Interviewer: The target is an EfeO-type cupredoxin-like domain-containing protein.

Its sequence: MKRLLSIALLSFAATTAFAAADEFTLTIKDHAFEPKEITIPAGKKIKLLVVNKDATPAEFESKPLGREKVIAGNSTGTVNIGPLKPGRYPFVEEYHENDAAAQGTIVVK

The starting minibinder: DNVNADDPEEEQKAILYEAIVYDSRKYFGDRAAELFKEIFEKEKNKPGFLRIQKKIHAFLKGVRKAAQ

Structure prediction before any mutation:
Amino acid sequence: MKRLLSIALLSFAATTAFAAADEFTLTIKDHAFEPKEITIPAGKKIKLLVVNKDATPAEFESKPLGREKVIAGNSTGTVNIGPLKPGRYPFVEEYHENDAAAQGTIVVK
Amino acid sequence: DNVNADDPEEEQKAILYEAIVYDSRKYFGDRAAELFKEIFEKEKNKPGFLRIQKKIHAFLKGVRKAAQ
Repeated sequence: MKRLLSIALLSFAATTAFAAADEFTLTIKDHAFEPKEITIPAGKKIKLLVVNKDATPAEFESKPLGREKVIAGNSTGTVNIGPLKPGRYPFVEEYHENDAAAQGTIVVK
Repeated sequence: DNVNADDPEEEQKAILYEAIVYDSRKYFGDRAAELFKEIFEKEKNKPGFLRIQKKIHAFLKGVRKAAQ
């Protein structure tokens, strides 16, 4: 029974990640992104889920992606990006843009 | 400012609406935020309103940066 629950939890997480091959997740907590860097495929439309775990609104912003989106506290926002050429595309949580923890990079290969 | 330029106009308006309401309330109080909501509901379907939202957003981003 313990092993079945562990397998089910792993299968759920693995299935979600596999089923969302063009879907990537960034989490904001304490105005910091996790992970700070993700790699996405070039030439594809990508759905970026930005999960705001802070109680206050946050703003995902990337000038080179041409995207900005306010995400309400304890909510998830979707940011559609691409198709993109290979490269590095920095992003910030704009309310805290001068904090290194609030900065990150999307690497496109 | 070409933020979100590839998105449908209705999606761009919605994103800027949320940013403008939040910044207006944060920096100018509840009455300012409610005024923008009223303007949005009245003007959102008129030609050129997205351009106005972009100008308001640019101003509020300037306020935001000055407050940081």

Designer: Every structure and binding outcome here is a computed prediction, with no measurement behind it.

Interviewer: In binder helix 3, R64 forms salt bridges with target E59 and E94 and rests against E94 and Y95. Where does R64→I stand relative to the starting design, our template?

Designer: Far behind in predicted binding. No reliable pose emerges, but isoleucine cannot form those salt bridges, and its branching near the backbone may also suit the helix poorly.

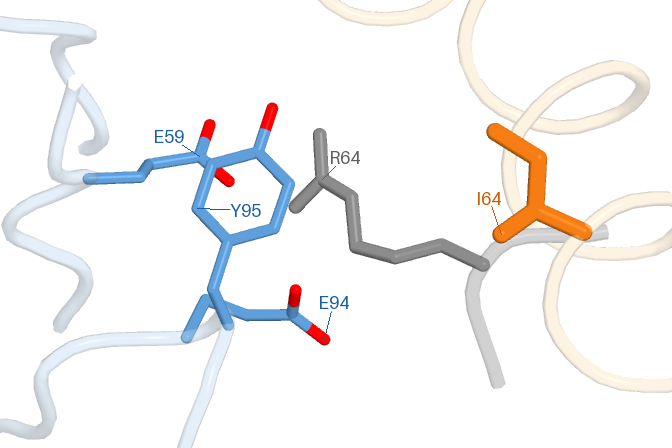
R64→I beside target E59, E94 and Y95, with the old side chain gray, the new one orange and target residues blue. These views use one predicted model apiece and draw its polar contacts as dashes; only those that persist from model to model count as bonds in the text.

Interviewer: Is R64→L, at the same site, likely to make the binder stickier?

Designer: No, it is predicted to be less sticky, and its placement is uncertain. Leucine suits helices, but offers the target's glutamates no opposite charge.

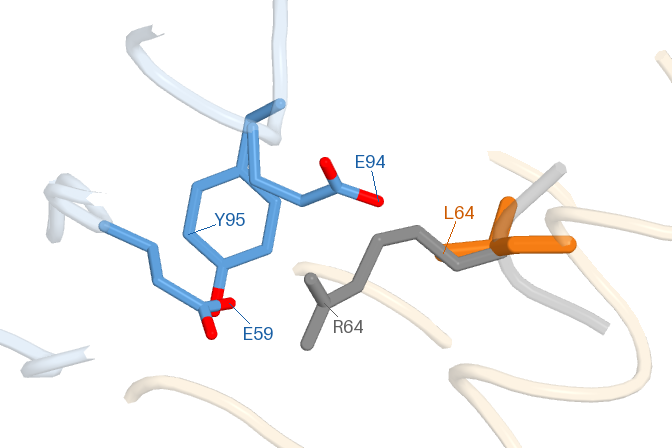
R64→L beside target E59, E94 and Y95.

Interviewer: Does R64→M make the association less stable?

Designer: Yes, the modelled association weakens, again without a dependable pose. A long, flexible side chain alone apparently cannot replace arginine.

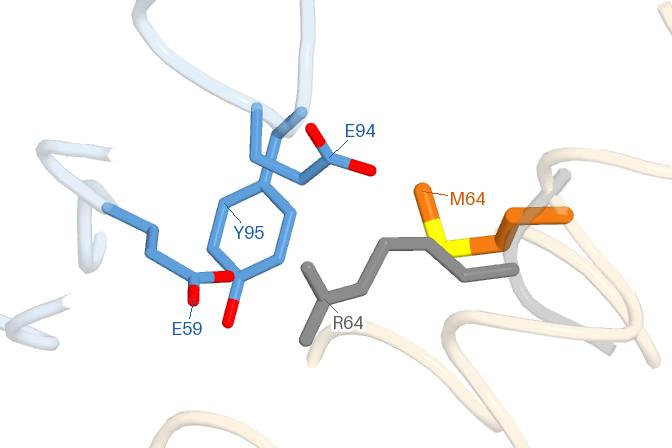
R64→M beside target E59, E94 and Y95.

Interviewer: Where does R64→K stand against the template?

Designer: Behind it in predicted binding, with the pose unresolved. Lysine keeps the charge, so I infer that arginine's reach and broad guanidinium group matter for engaging both glutamates. The template keeps R64.

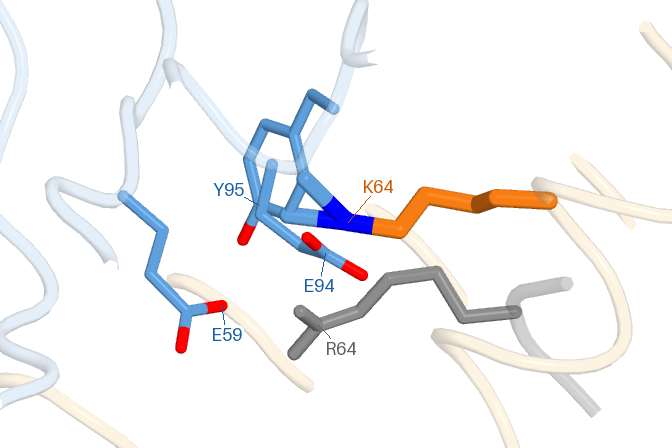
R64→K beside target E59, E94 and Y95.

Interviewer: Y27, in binder helix 1, has no lasting target contact. Is Y27→F likely to make the binder stickier?

Designer: No, predicted binding is about the same. Phenylalanine makes no lasting contact either, so the hydroxyl seems dispensable. The template stays as it is.

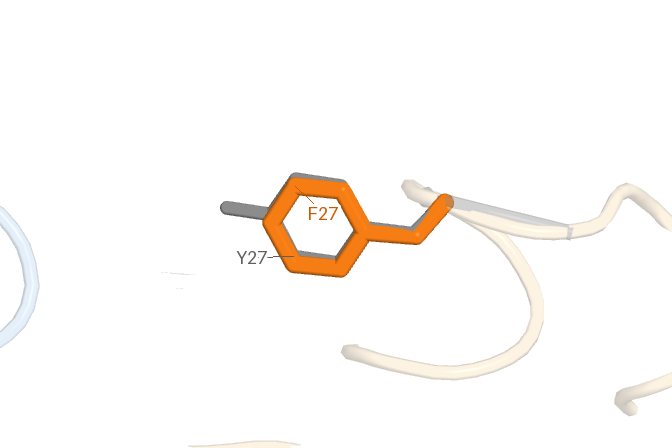
Y27→F, with no target residue close enough to draw.

Interviewer: Its neighbor K26 also lacks a steady partner on the target. Does K26→G make the association less stable?

Designer: Yes, far less stable in the prediction, with no trustworthy pose, so K26 stays. The contacts don't explain this, though glycine's flexibility may destabilize helix 1.

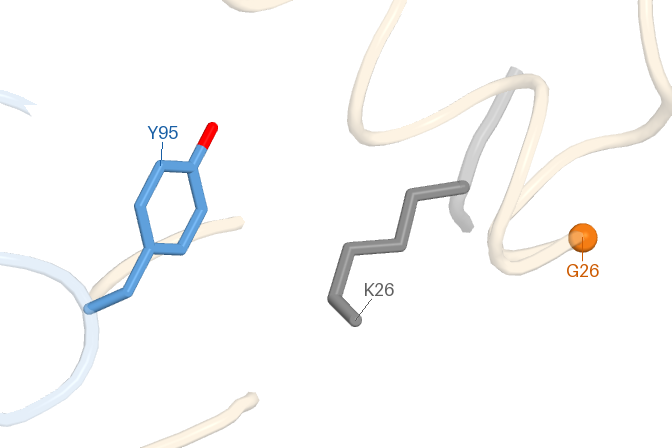
K26→G near target Y95.

Interviewer: N4, in the binder's N-terminal loop, lies against target R67. How does N4→H compare with the template?

Designer: It comes out ahead in predicted binding and becomes the template. Histidine touches target K69 and V70 and hydrogen-bonds to the V70 backbone, while binder K61 gains contact with target E94. The loop may be better anchored along the target's strand.

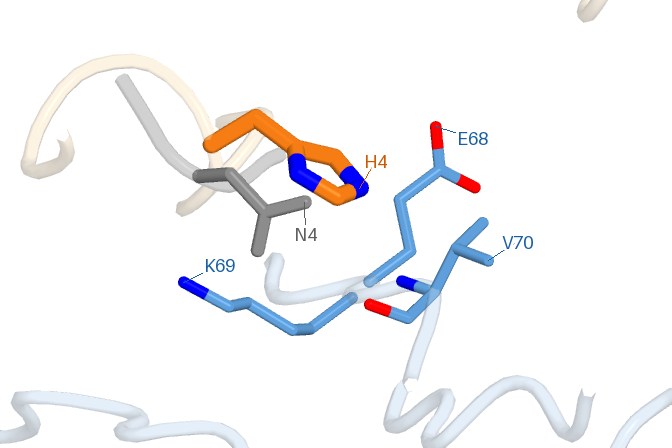
N4→H beside target E68, K69 and V70.

Interviewer: In binder helix 1, Y22 touches target T56, P57 and Y95, while D23 touches and hydrogen-bonds to that same Y95. Is Y22→V/D23→M likely to make the binder stickier?

Designer: No, this candidate is predicted to be less sticky and is set aside. Valine reaches only target P57, and methionine meets Y95 without the hydrogen bond. Binder E18 and A19 gain contact with target P57, and binder H57 bonds to target Y95. However, binder R64 loses its salt bridge to target E59, and binder Q68 its bond to the target's E94 backbone. The losses probably outweigh the gains, but neither edit can be blamed alone.

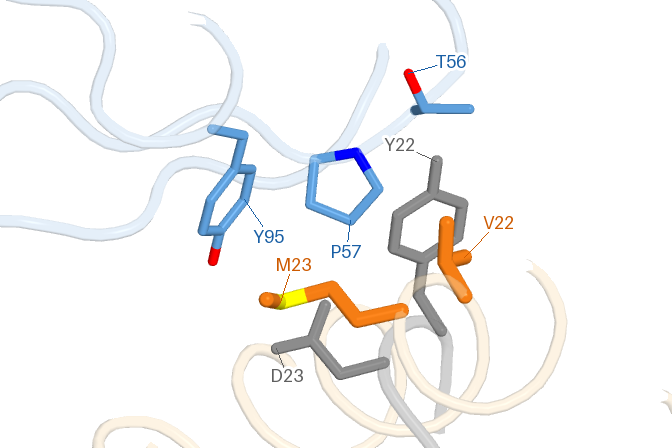
Y22→V/D23→M beside target T56, P57 and Y95.

Interviewer: Binder loop residue D7 pairs with target K69, and E18 in helix 1 only grazes target P57, A72 and G73. Does D7→E/E18→Q make the association less stable?

Designer: No, computed stability is about the same, and the template is unchanged. The new glutamate keeps the salt bridge, while glutamine touches target A72 and hydrogen-bonds to the G73 backbone. These similar side chains seem tolerated together, without net benefit.

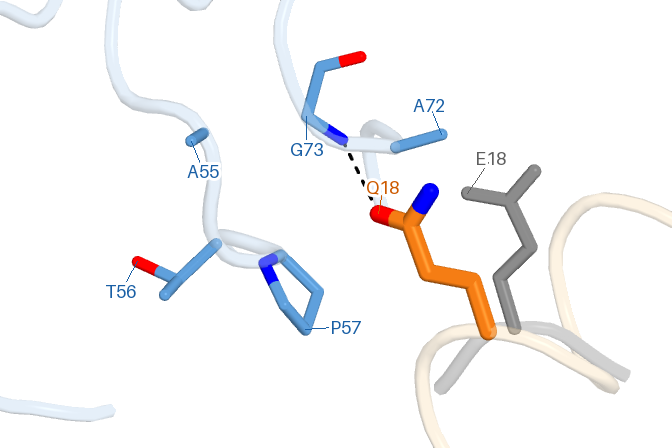
E18→Q near target A55, T56, P57, A72 and G73.

Interviewer: The binder's last residue, Q68, hydrogen-bonds to the backbone of target E94 and leans on E97. Where does Q68→R stand?

Designer: Ahead of the template in predicted binding, so it is carried forward. Arginine keeps those contacts and adds salt bridges to both glutamates. Its positive charge probably complements this acidic loop.

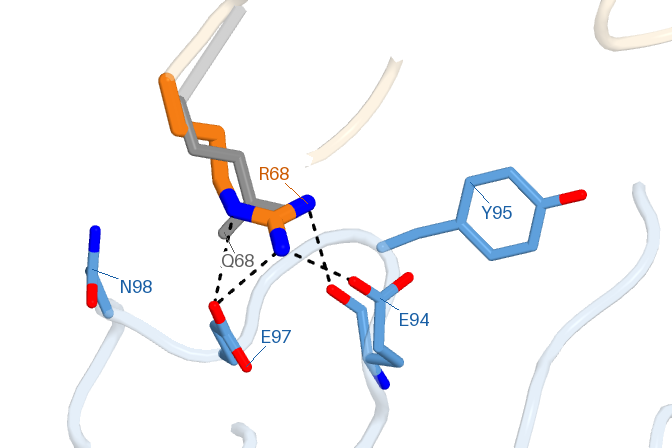
Q68→R beside target E94, Y95, E97 and N98.

Interviewer: Binder Y22 sits against target T56, P57 and Y95, while binder R64 bridges target E59 and E94 and touches Y95. Is Y22→L/R64→M likely to make the binder stickier?

Designer: No, it is predicted to be far less sticky, and neither edit is kept. There is no reliable pose to inspect. R64→M is already unfavorable alone in the starting design, and losing the aromatic ring may add to the cost.

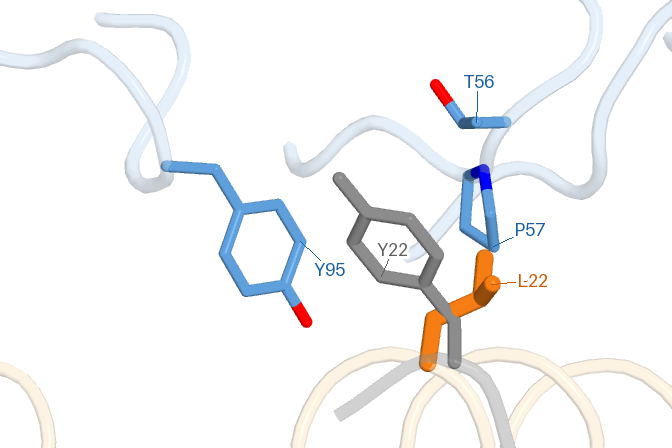
Y22→L beside target T56, P57 and Y95.

Interviewer: In the N-terminal loop, binder V3 touches target R67, E68 and K69, and binder H4 holds target K69 and V70. Does V3→I/H4→N make the association less stable?

Designer: No, the modelled association becomes far more stable, and this candidate is the new template. Isoleucine nestles against target E59, E68 and V70. Asparagine keeps histidine's contacts and adds a backbone-to-backbone hydrogen bond with target E68, while binder H57 gains contact with target V70.

The loop plausibly fits more closely along the strand. Since position 4 returns to its original residue, its preference may depend on its neighbor, but no candidate tests V3→I alone.

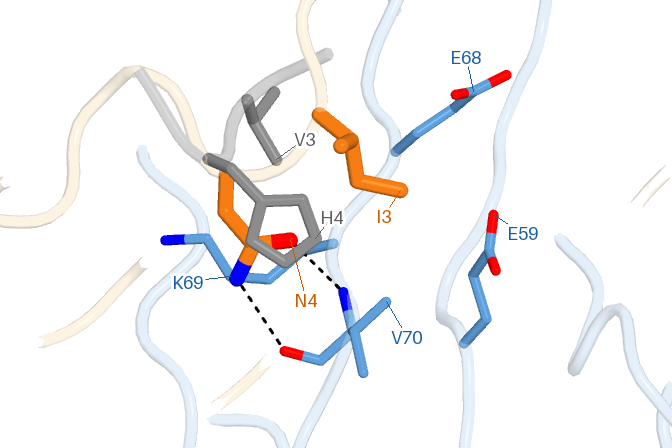
V3→I/H4→N beside target E59, E68, K69 and V70.

Interviewer: Back in helix 1, binder D23 touches and hydrogen-bonds to target Y95. Where does D23→N stand against the template?

Designer: Behind it in predicted binding. Asparagine still touches target Y95 but loses the bond. Binder H57 switches its hydrogen bond from target E59 to Y95 and leaves V70, and binder R64 loses its bridge to target E59. New contacts from binder I15 to target A72 and binder K26 to target H96 apparently don't compensate, so D23 stays.

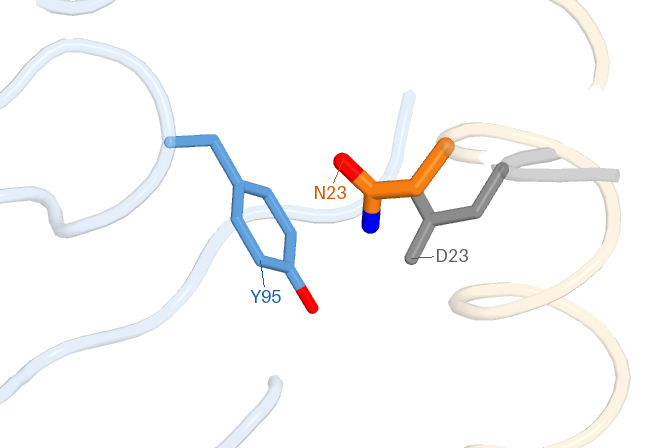
D23→N beside target Y95.

Interviewer: Is D23→L, replacing that same aspartate, likely to make the binder stickier?

Designer: No, it is expected to be less sticky, and the template stands. Leucine touches target Y95 without bonding, and binder K26, H57 and R64 change contacts as they do with asparagine. Binder K61 also meets target Y95. As polar and nonpolar replacements both fall short, the carboxylate probably helps organize this network.

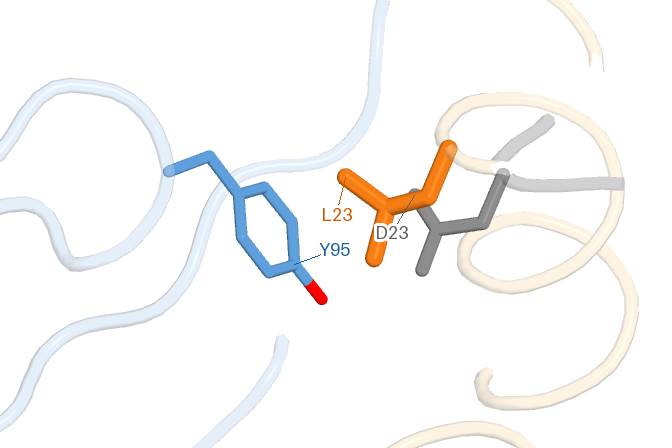
D23→L beside target Y95.

Interviewer: Binder D7 forms a salt bridge with target K69, and binder R68 with target E94 and E97. Does D7→Y/R68→H make the association less stable?

Designer: Yes, predicted stability falls sharply, so both edits are dropped. Tyrosine lies against target K69 and hydrogen-bonds to the T78 backbone. Histidine touches and bonds to target E97, and also bonds to the Y95 backbone. Losing salt bridges at both sites is the likely cause, though their shares can't be separated.

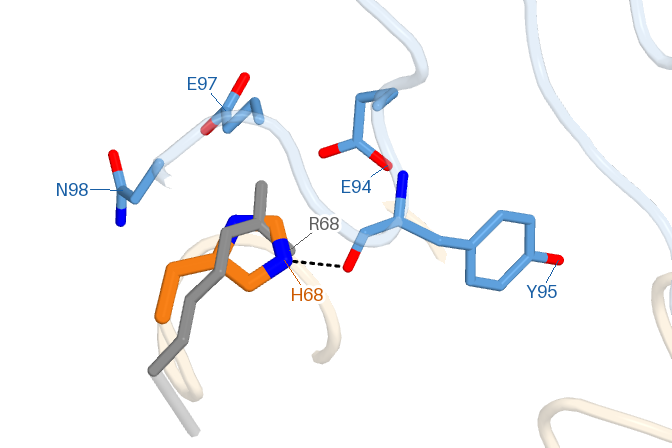
R68→H beside target E94, Y95, E97 and N98.

Interviewer: Binder D1, at the loop's tip, has no lasting target contact. Binder N4 bonds to the backbone of target E68 and V70 and touches K69 and V70. Where does D1→Y/N4→Q stand?

Designer: Far behind the template in predicted binding, so it is not adopted. Tyrosine reaches target E68, but glutamine only touches K69, with both hydrogen bonds gone, and binder I3 loses target V70. Together the edits seem to dislodge the loop from its close fit.

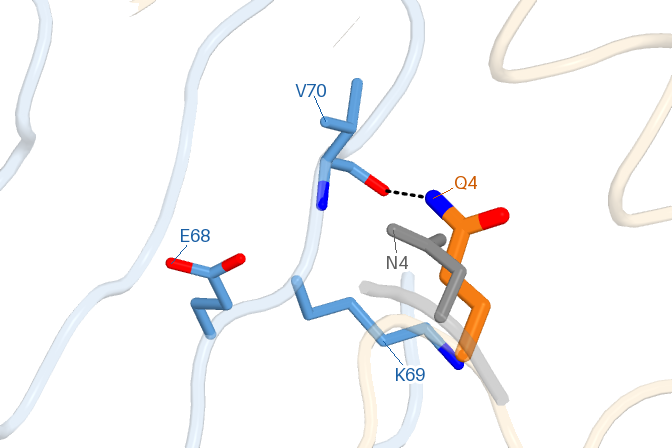
N4→Q beside target E68, K69 and V70.

Interviewer: Which design is best overall?

Designer: The current template, which differs from the start by V3→I/Q68→R. It is predicted to bind far better, with a confidently modelled interface.

Its sequence: DNINADDPEEEQKAILYEAIVYDSRKYFGDRAAELFKEIFEKEKNKPGFLRIQKKIHAFLKGVRKAAR

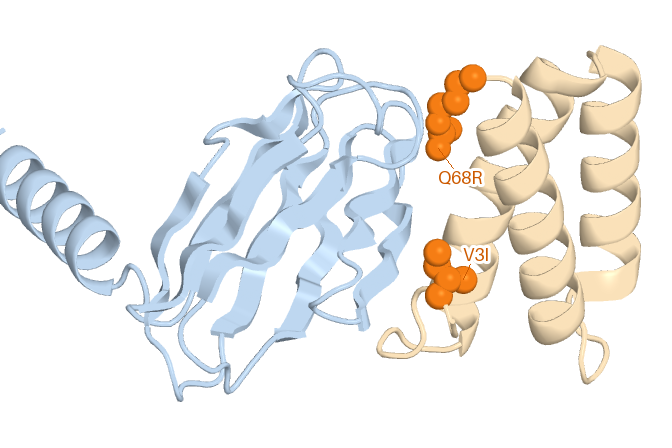
The whole final complex, with the target pale blue, the binder pale orange and the side chains changed by V3→I/Q68→R as orange spheres.

Interviewer: What does this target want from a binder?

Designer: The predictions favor positive side chains at binder positions 61, 64, 65 and 68, facing target E59, E61, E68, E94 and E97, with arginine preferred at 64 and 68. Along the target's E68–V70 strand, they favor hydrophobic I3 paired with compact, polar N4 in the binder, plus acidic D6 and D7 to meet target K69. Binder I15 and H57 cover target V70, and that histidine also bonds to target E59. In helix 1, they favor keeping aromatic Y22 and the D23 carboxylate against target Y95, although Y22 is only ever changed alongside another edit.

They argue against replacing binder R64, even with lysine, neutralizing D23, putting glycine at helical position 26, or giving up the salt bridges and backbone hydrogen bonds that hold the binder's two ends to the target.